# Shaping a minibinder for a Photobacterium Arm domain protein

The target is an Arm DNA-binding domain-containing protein from Photobacterium.

Target sequence: MNMARQVTRLTDRKVKTIAPTGKEFTLSDGNGLQLRVRPAGTKSWQFKYSDPVTNKTQKLTLGTYPDLSLANARTKSVEYRELLAQHINPKSFEQTTSRYLLTIAELWFLDR

The site is mostly helical. Target Phe93, Tyr100, Leu101, Ile104, Leu107 and Trp108 form a hydrophobic strip, with Glu79 and Glu82 toward one end and Asp111 and Arg112 at the other.

Starting minibinder, 65 residues: QDLDVFSPEQLEELKADARKIMRRYREIRKRKGIDSPEDRALIMAELKPLLRRHQRRVMAAQAAQ

The predicted pose of the binder on its target:
């Protein structure tokens, strides 16, 4: 069961000590960042947002706790909110980085 | 999608991105002698922040269309 959304953000202690319940649940840190706790106790960070084109809810997995800390998960969420402010879908951004190498070559040619 | 619709100001920003990325690539290439797949992966990892900044600029410009 997801806890009621409150103004209180997560703490390092809360993230470390939260116990699995046998069902998957999430805890919100605000601004789209959530901690997903799986039934077996694995903890991972998700970023929940609305696709700026389709308005459909999307979720991205940011990484696994404790390898990705609360502080670093927050940093990634800020980066993704900045993309959303520019109307860039974070999922598309993560999937397409290599495609822009051809654009680089074209721009280099034009700038000669 | 039409990459040719960038404004002159946007195009100059994108060219500046390309110059910075190509300069960094040439610097790394001189240091490492990059003919192996492993070396190419290391170069891409070093270029990734510049590529992501460029990608953000392109995608933001396209979204403003």

Two binder helices lie against this site, and every substitution below is in the binder. All structures and outcomes are computed, not measured, with each effect inferred from a modelled interface.

## Variant 1

What does Arg52→Leu, in the second helix, do to the starting design?

Prediction: It is predicted to diminish binding. Arg52 rests against target Phe93 and forms a salt bridge with target Glu94. Leucine offers hydrocarbon but no charge, so losing the bridge is a plausible cause, although the variant cannot be placed reliably on the target.

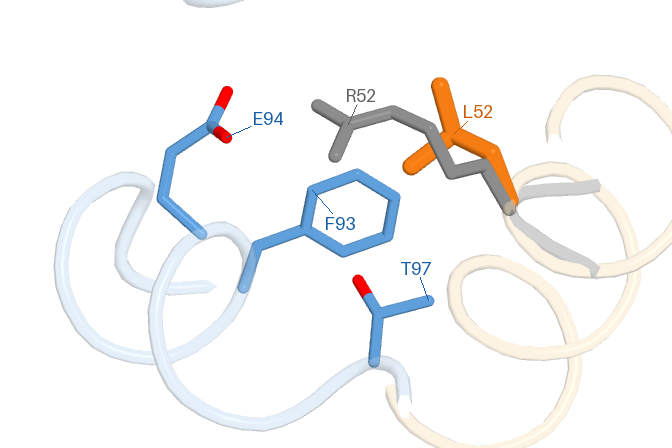
Arg52→Leu overlaid on the earlier pose, with the old side chain gray, the new one orange and target Phe93, Glu94 and Thr97 blue. In every panel, a dashed line is a polar contact in that particular model; a bond that most other predictions lack is treated as absent in the text.

## Variant 2

How does Gln55→Trp, one turn further along, fare?

Prediction: This variant is a poorer predicted binder. Gln55 sits among target Phe93, Thr97 and Tyr100, hydrogen bonding to the target's Thr96, Thr97 and Phe93 backbone. No dependable pose emerges with tryptophan, whose rigid double ring may be too large for this space.

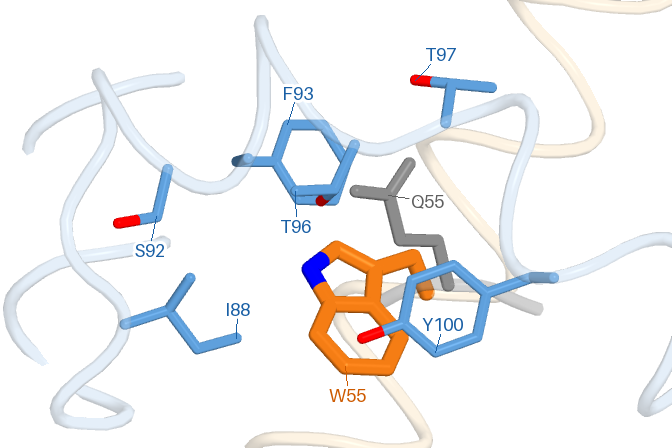
Gln55→Trp overlaid on the earlier pose, near target Phe93, Thr96, Thr97 and Tyr100.

## Variant 3

Ala18→Glu puts a charge on the first helix. What follows?

Prediction: Predicted binding is about unchanged, and the starting design stays. Ala18 touches target Ile104, whereas glutamate finds no lasting partner. The binder shifts: its Tyr25 and Arg29 reach target Trp108, its Arg52 pairs with target Glu79, and its Gln55 loses the hydrogen bond to target Thr96. These gains and losses may cancel.

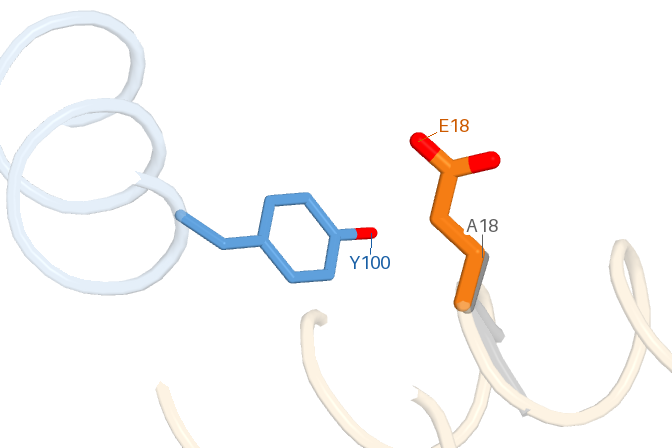
Ala18→Glu near target Tyr100, with the old binder overlaid on the new pose.

## Variant 4

What happens when Arg26→Leu and Ala60→Met change one residue in each helix?

Prediction: The predicted effect is negative. Beforehand, Arg26 lies against target Trp108 and Ala60 against target Gln86, at opposite ends of the site. The variant's placement is uncertain, and neither substitution can be blamed alone.

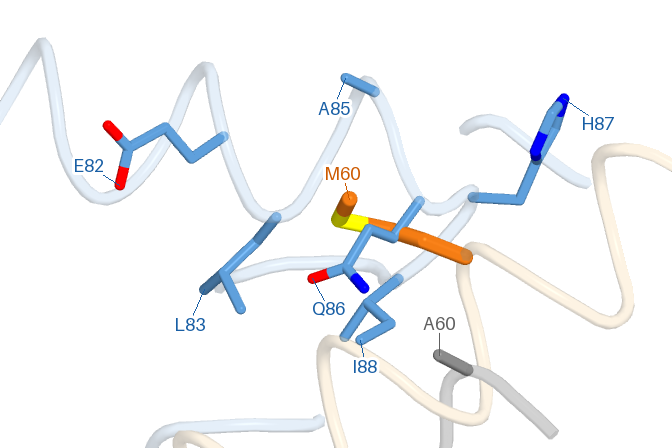
Ala60→Met overlaid on the earlier pose, near target Gln86, His87 and Ile88.

## Variant 5

How does Ala60→Arg perform by itself?

Prediction: It is predicted to diminish binding. Alanine's methyl group fits against target Gln86, and a long side chain may crowd that spot. This would agree with variant 4, but arginine's contacts are too uncertain to confirm it.

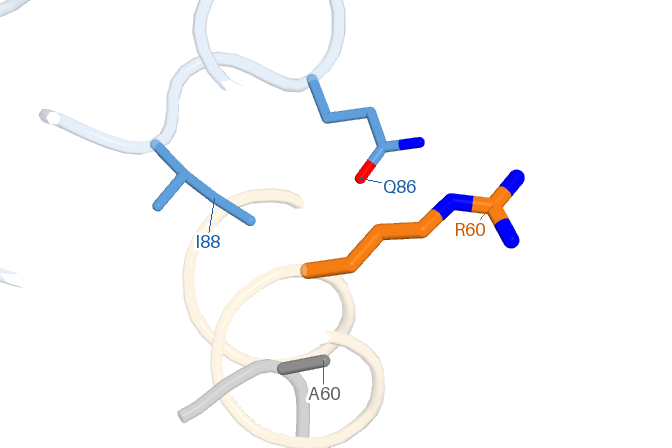
Ala60→Arg beside target Gln86 and Ile88.

## Variant 6

What comes of combining Arg52→Lys with Arg56→Leu in the second helix?

Prediction: The result is a poorer predicted binder, with no trustworthy pose. Originally, Arg52 pairs with target Glu94, while Arg56 pairs with target Glu82 and touches target Leu83, Gln86 and Phe93. Lysine shortens one positive side chain and leucine removes the other charge, so either could disturb a salt bridge.

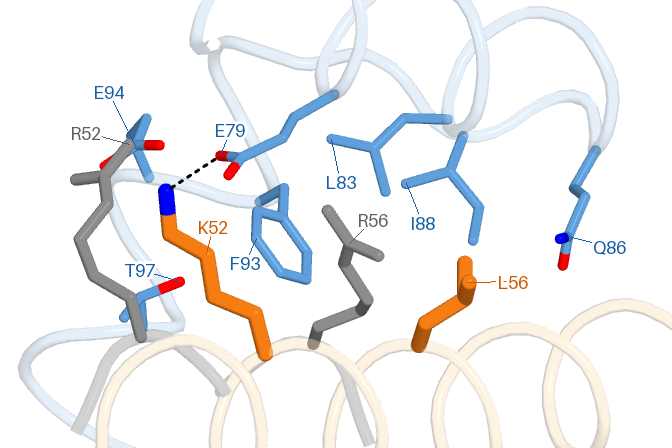
Arg52→Lys and Arg56→Leu with target Glu79, Leu83, Gln86, Phe93 and Glu94.

## Variant 7

Val58→Met and Ala60→Leu enlarge two hydrophobic side chains late in the second helix. With what effect?

Prediction: Together they are predicted to diminish binding. Val58 originally meets target Tyr100 and Ala60 meets target Gln86; the new contacts are unresolved. Every larger residue tried at position 60 has accompanied a setback, which suggests crowding, though Met58 may also contribute.

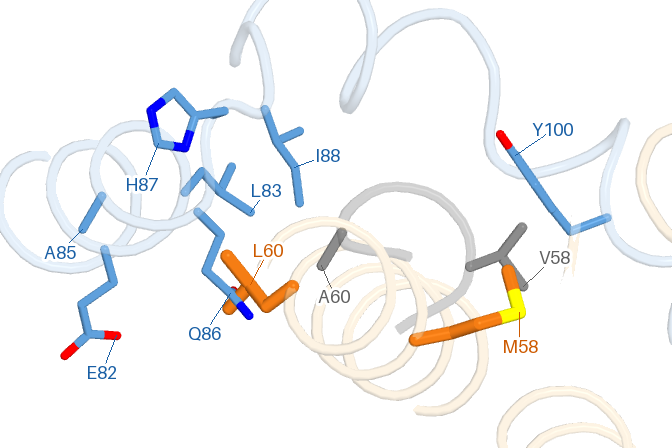
Val58→Met and Ala60→Leu overlaid on the earlier pose, near target Gln86, Ile88 and Tyr100.

## Variant 8

How do Gln55→Arg and Arg56→Lys fare together?

Prediction: Their predicted effect is negative, and the binder's position becomes unclear. Arginine may fit badly in the space Gln55 occupies beside target Phe93 and Thr97. Lysine might also reach target Glu82 less easily than Arg56 does.

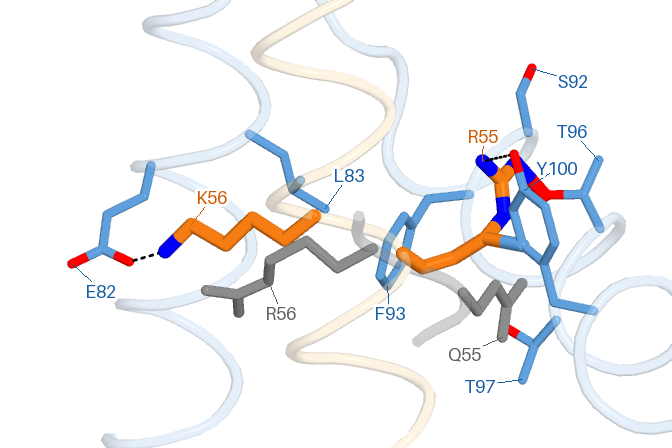
Gln55→Arg and Arg56→Lys with target Glu82, Phe93, Thr97 and Tyr100.

## Variant 9

What does an aromatic ring do when introduced by Arg26→Phe?

Prediction: It makes a poorer predicted binder. Arg26 lies on target Trp108, and phenylalanine yields no reliable pose. With variant 4, this hints that hydrophobicity is no substitute here for a positive charge, which can attract tryptophan's ring or nearby acids.

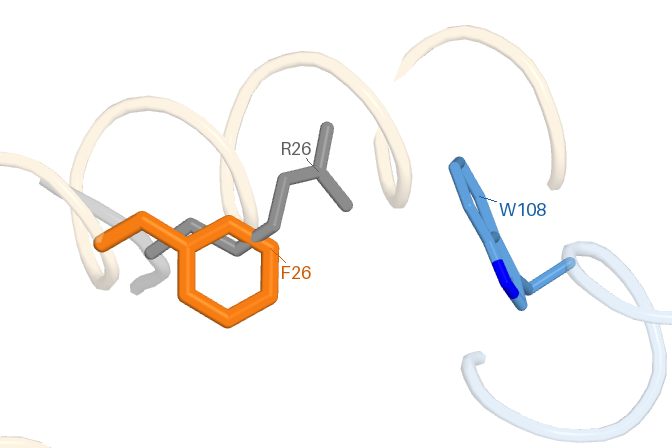
Arg26→Phe overlaid on the earlier pose, beside target Trp108.

## Variant 10

What results from Gln1→Tyr, at the binder's tip, together with Gln55→Ala?

Prediction: The pair is predicted to boost binding, and both substitutions enter the best design so far. Position 1 has no stable target contact before or after. Ala55 gives up glutamine's hydrogen bonds and touches only target Phe93. Meanwhile, binder Leu3 reaches target Thr103 and binder Arg52 gains a salt bridge to target Glu79, although binder Arg29 nears the similarly charged target Arg112.

A small residue at 55 may let the helix settle more comfortably, consistent with the tryptophan and arginine results. Its effect is not separated from that of Tyr1, however.

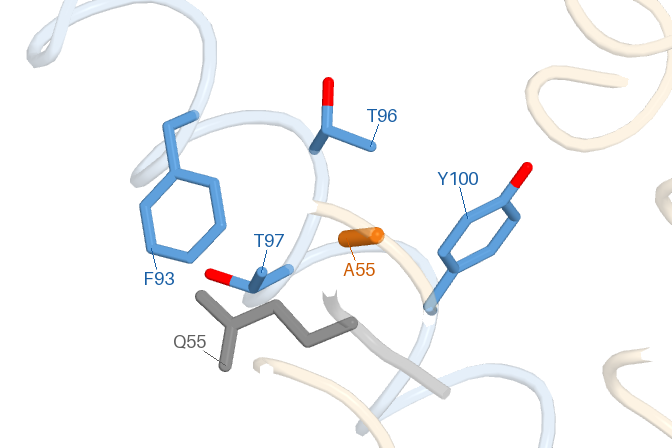
Gln55→Ala with target Phe93, Thr96, Thr97 and Tyr100, the old binder overlaid on the new pose.

## Variant 11

On this new background, what do Phe6→His, in the opening loop, and Arg56→Leu do?

Prediction: The predicted effect is roughly neutral, and neither is kept. His6 preserves phenylalanine's contact with target Tyr100 and adds a hydrogen bond to it. Leu56 only grazes the surface, losing arginine's salt bridge to target Glu82 and hydrogen bond to target Gln86. Binder Leu3 also leaves target Thr103. A gain at position 6 may offset these losses.

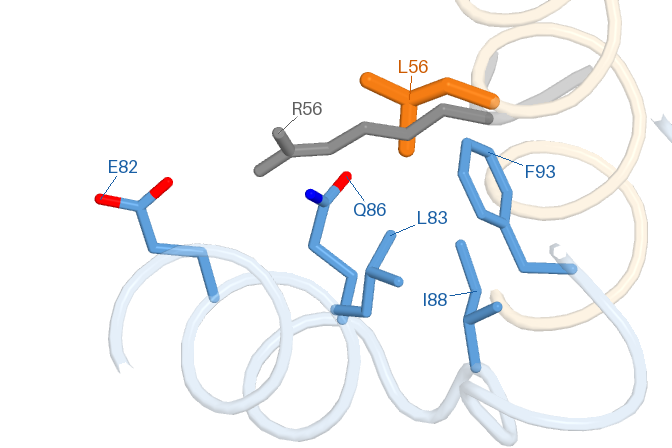
Arg56→Leu with target Glu82, Leu83, Gln86, Ile88 and Phe93.

## Variant 12

How does Asp2→Asn with Arg56→Ala compare?

Prediction: This is a poorer predicted binder than the best design so far. Loop position 2 just brushes target Arg99 either way. Ala56 touches target Phe93 but loses arginine's contacts with target Glu82, Leu83 and Gln86, making it the likelier, though unproven, cause.

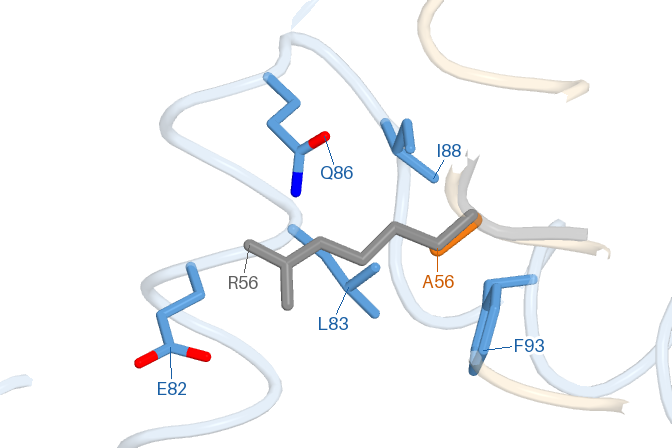
Arg56→Ala with target Glu82, Leu83, Gln86 and Phe93.

## Variant 13

What follows from Met22→Asp in the first helix and Arg40→Tyr in the second?

Prediction: They are predicted to diminish binding. Position 22 still touches target Trp108 and position 40 still touches target Phe109, while binder Leu3 loses target Thr103. The contacts explain little, but holding aspartate's charge against a hydrophobic surface could be costly.

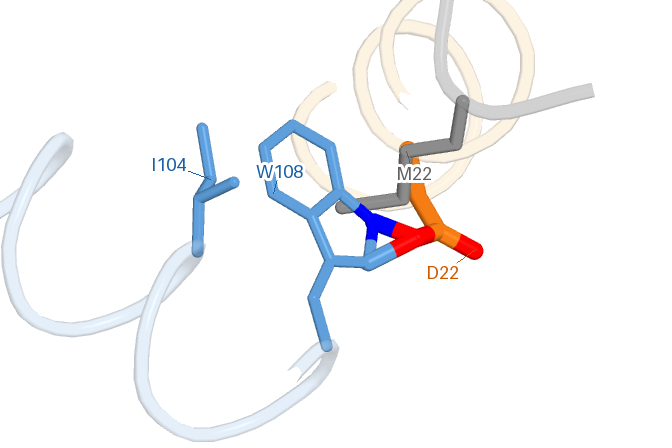
Met22→Asp beside target Ile104 and Trp108.

## Variant 14

Leu51→Val shortens a side chain midway along the second helix. What is the effect?

Prediction: The predicted effect is positive, and Val51 joins the best design so far. Leucine contacts target Tyr100, Leu101 and Ile104; valine keeps the first two and trades Ile104 for Thr97. Binder Met22 gains target Leu107 and binder Asp2 gains a backbone hydrogen bond with target Arg99, while binder Leu3 leaves target Thr103. A compact, still hydrophobic residue may seat the helices better.

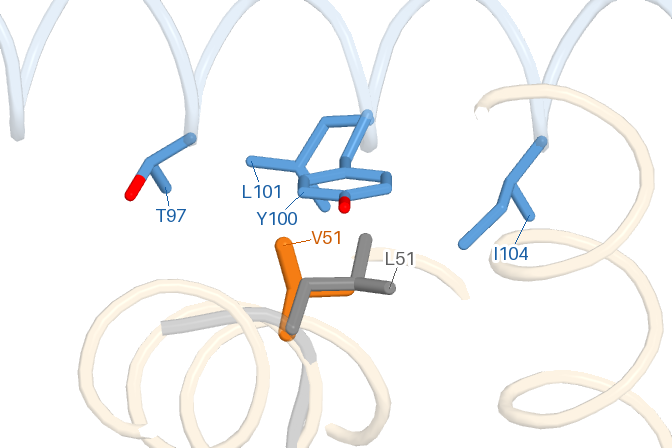
Leu51→Val among target Thr97, Tyr100, Leu101 and Ile104.

## Variant 15

How do Asp2→Glu and the first-helix substitution Tyr25→Ala fare?

Prediction: They give a poorer predicted binder. Glu2 loses the backbone hydrogen bond with target Arg99, and binder Val51 parts from target Thr97. Ala25 still meets target Trp108 but offers much less surface than tyrosine. Either substitution could be responsible.

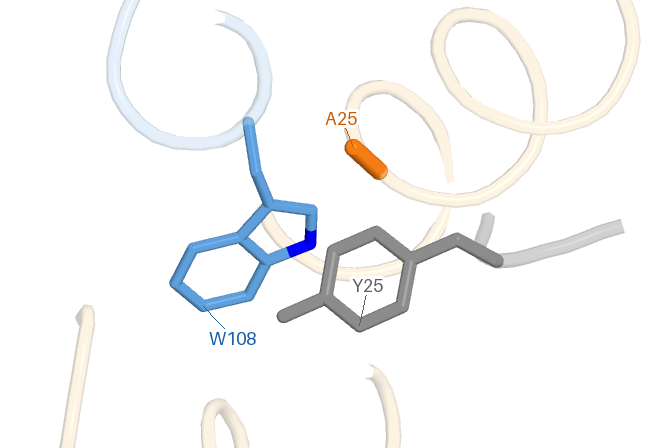
Tyr25→Ala beside target Trp108, with the old binder overlaid on the new pose.

## Variant 16

What does Leu47→Glu do in the second helix?

Prediction: It is predicted to diminish binding. Leucine rests on target Ile104, while glutamate makes no persistent contact, probably because its charge favors water over this hydrophobic patch. Binder Met44 and Val51 also lose target Ala105 and Thr97, respectively. A new contact between binder Arg26 and target Asp111 apparently does not compensate.

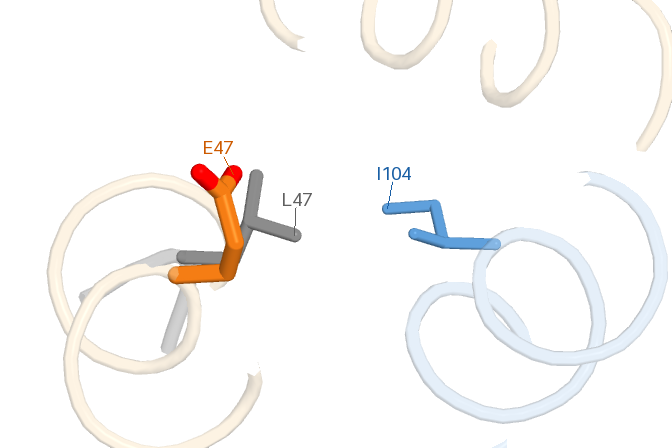
Leu47→Glu beside target Ile104.

## Variant 17

What happens with Val51→Gln?

Prediction: The predicted effect is strongly negative. Valine nestles among target Thr97, Tyr100 and Leu101, and with glutamine no convincing pose remains. Burying a polar amide there probably costs more than it returns. Valine thus ranks above leucine and far above glutamine, suggesting that both size and hydrophobicity matter.

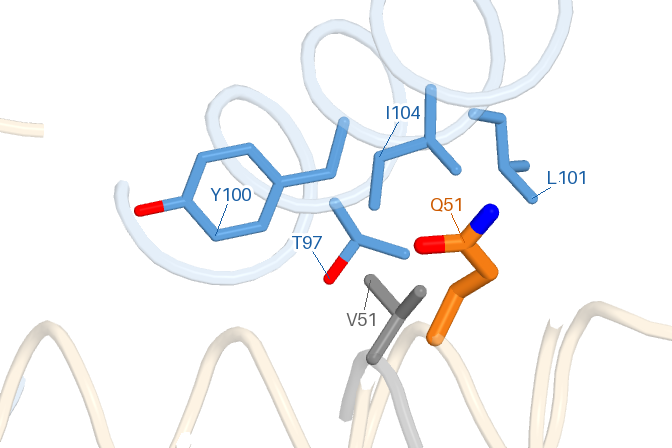
Val51→Gln among target Thr97, Tyr100, Leu101 and Ile104.

## Variant 18

Leu14→Tyr and Val58→Phe add an aromatic ring to each helix. How does the design respond?

Prediction: It becomes a poorer predicted binder. Position 14 moves from target Tyr100 to target Ile104, and position 58 has no firm contact with either side chain. Binder Asp2, Met22 and Ile43 lose their respective links to target Arg99, Leu107 and Trp108, and binder Arg26 approaches the positive target Arg112. The added bulk may disturb the wider fit.

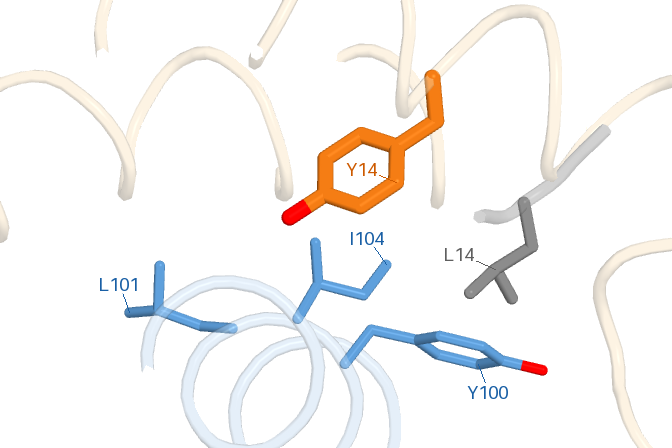
Leu14→Tyr with target Tyr100, Leu101 and Ile104, the old binder overlaid on the new pose.

## Variant 19

What is the effect of Met22→Phe with Arg52→Lys?

Prediction: They are predicted to boost binding, and both are kept. Phe22 touches target Ile104, Leu107 and Trp108, as methionine does, and its ring may fill that patch better. Lys52 retains the salt bridge to target Glu79 and contacts with target Phe93 and Thr97, but loses target Glu94. Binder Arg29 gains a hydrogen bond to the target's Trp108 backbone, while binder Asp2 loses its bond with target Arg99. Neither substitution earns the credit alone, and Lys52 also appears in the poorer variant 6.

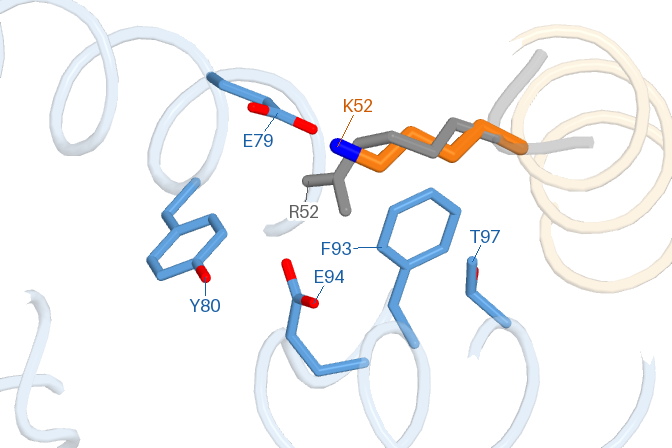
Arg52→Lys with target Glu79, Phe93, Glu94 and Thr97.

## What this target wants from a binder

Variant 19 is the best design overall and a far better predicted binder than the start. It carries Gln1→Tyr, Met22→Phe, Leu51→Val, Arg52→Lys and Gln55→Ala.

Final sequence: YDLDVFSPEQLEELKADARKIFRRYREIRKRKGIDSPEDRALIMAELKPLVKRHARRVMAAQAAQ

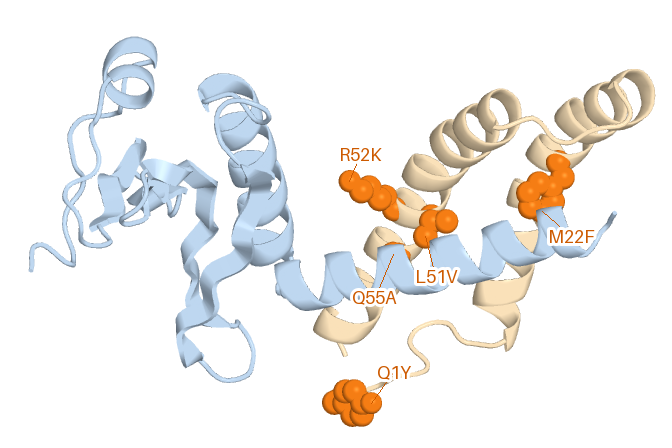
The final complex, with the target pale blue, the binder pale orange and side chains that differ from the start as orange spheres.

The predictions favor a hydrophobic center with carefully sized side chains. Binder Leu14, Met44, Leu47 and Val51 cover the stretch around target Tyr100, Leu101 and Ile104, while binder Phe22 and Tyr25 meet target Trp108. Compact residues are favored along the second helix: valine at 51 and alanine at 60, each supported by single substitutions, and probably alanine at 55, facing target Phe93.

Around that center, the predictions favor positive side chains facing target acids: binder Lys52 with Glu79, Arg56 with Glu82, and Arg26 with Asp111. Removing any of these charges accompanies poorer predicted binding, except when Leu56 comes with His6.

The predictions argue most directly against polar or charged residues at binder positions 47 and 51, bulk at 55 and 60, and hydrophobic replacements at 26 and 52. On weaker evidence from paired substitutions, they also disfavor aspartate at 22, alanine at 25, and aromatic rings at 14 and 58.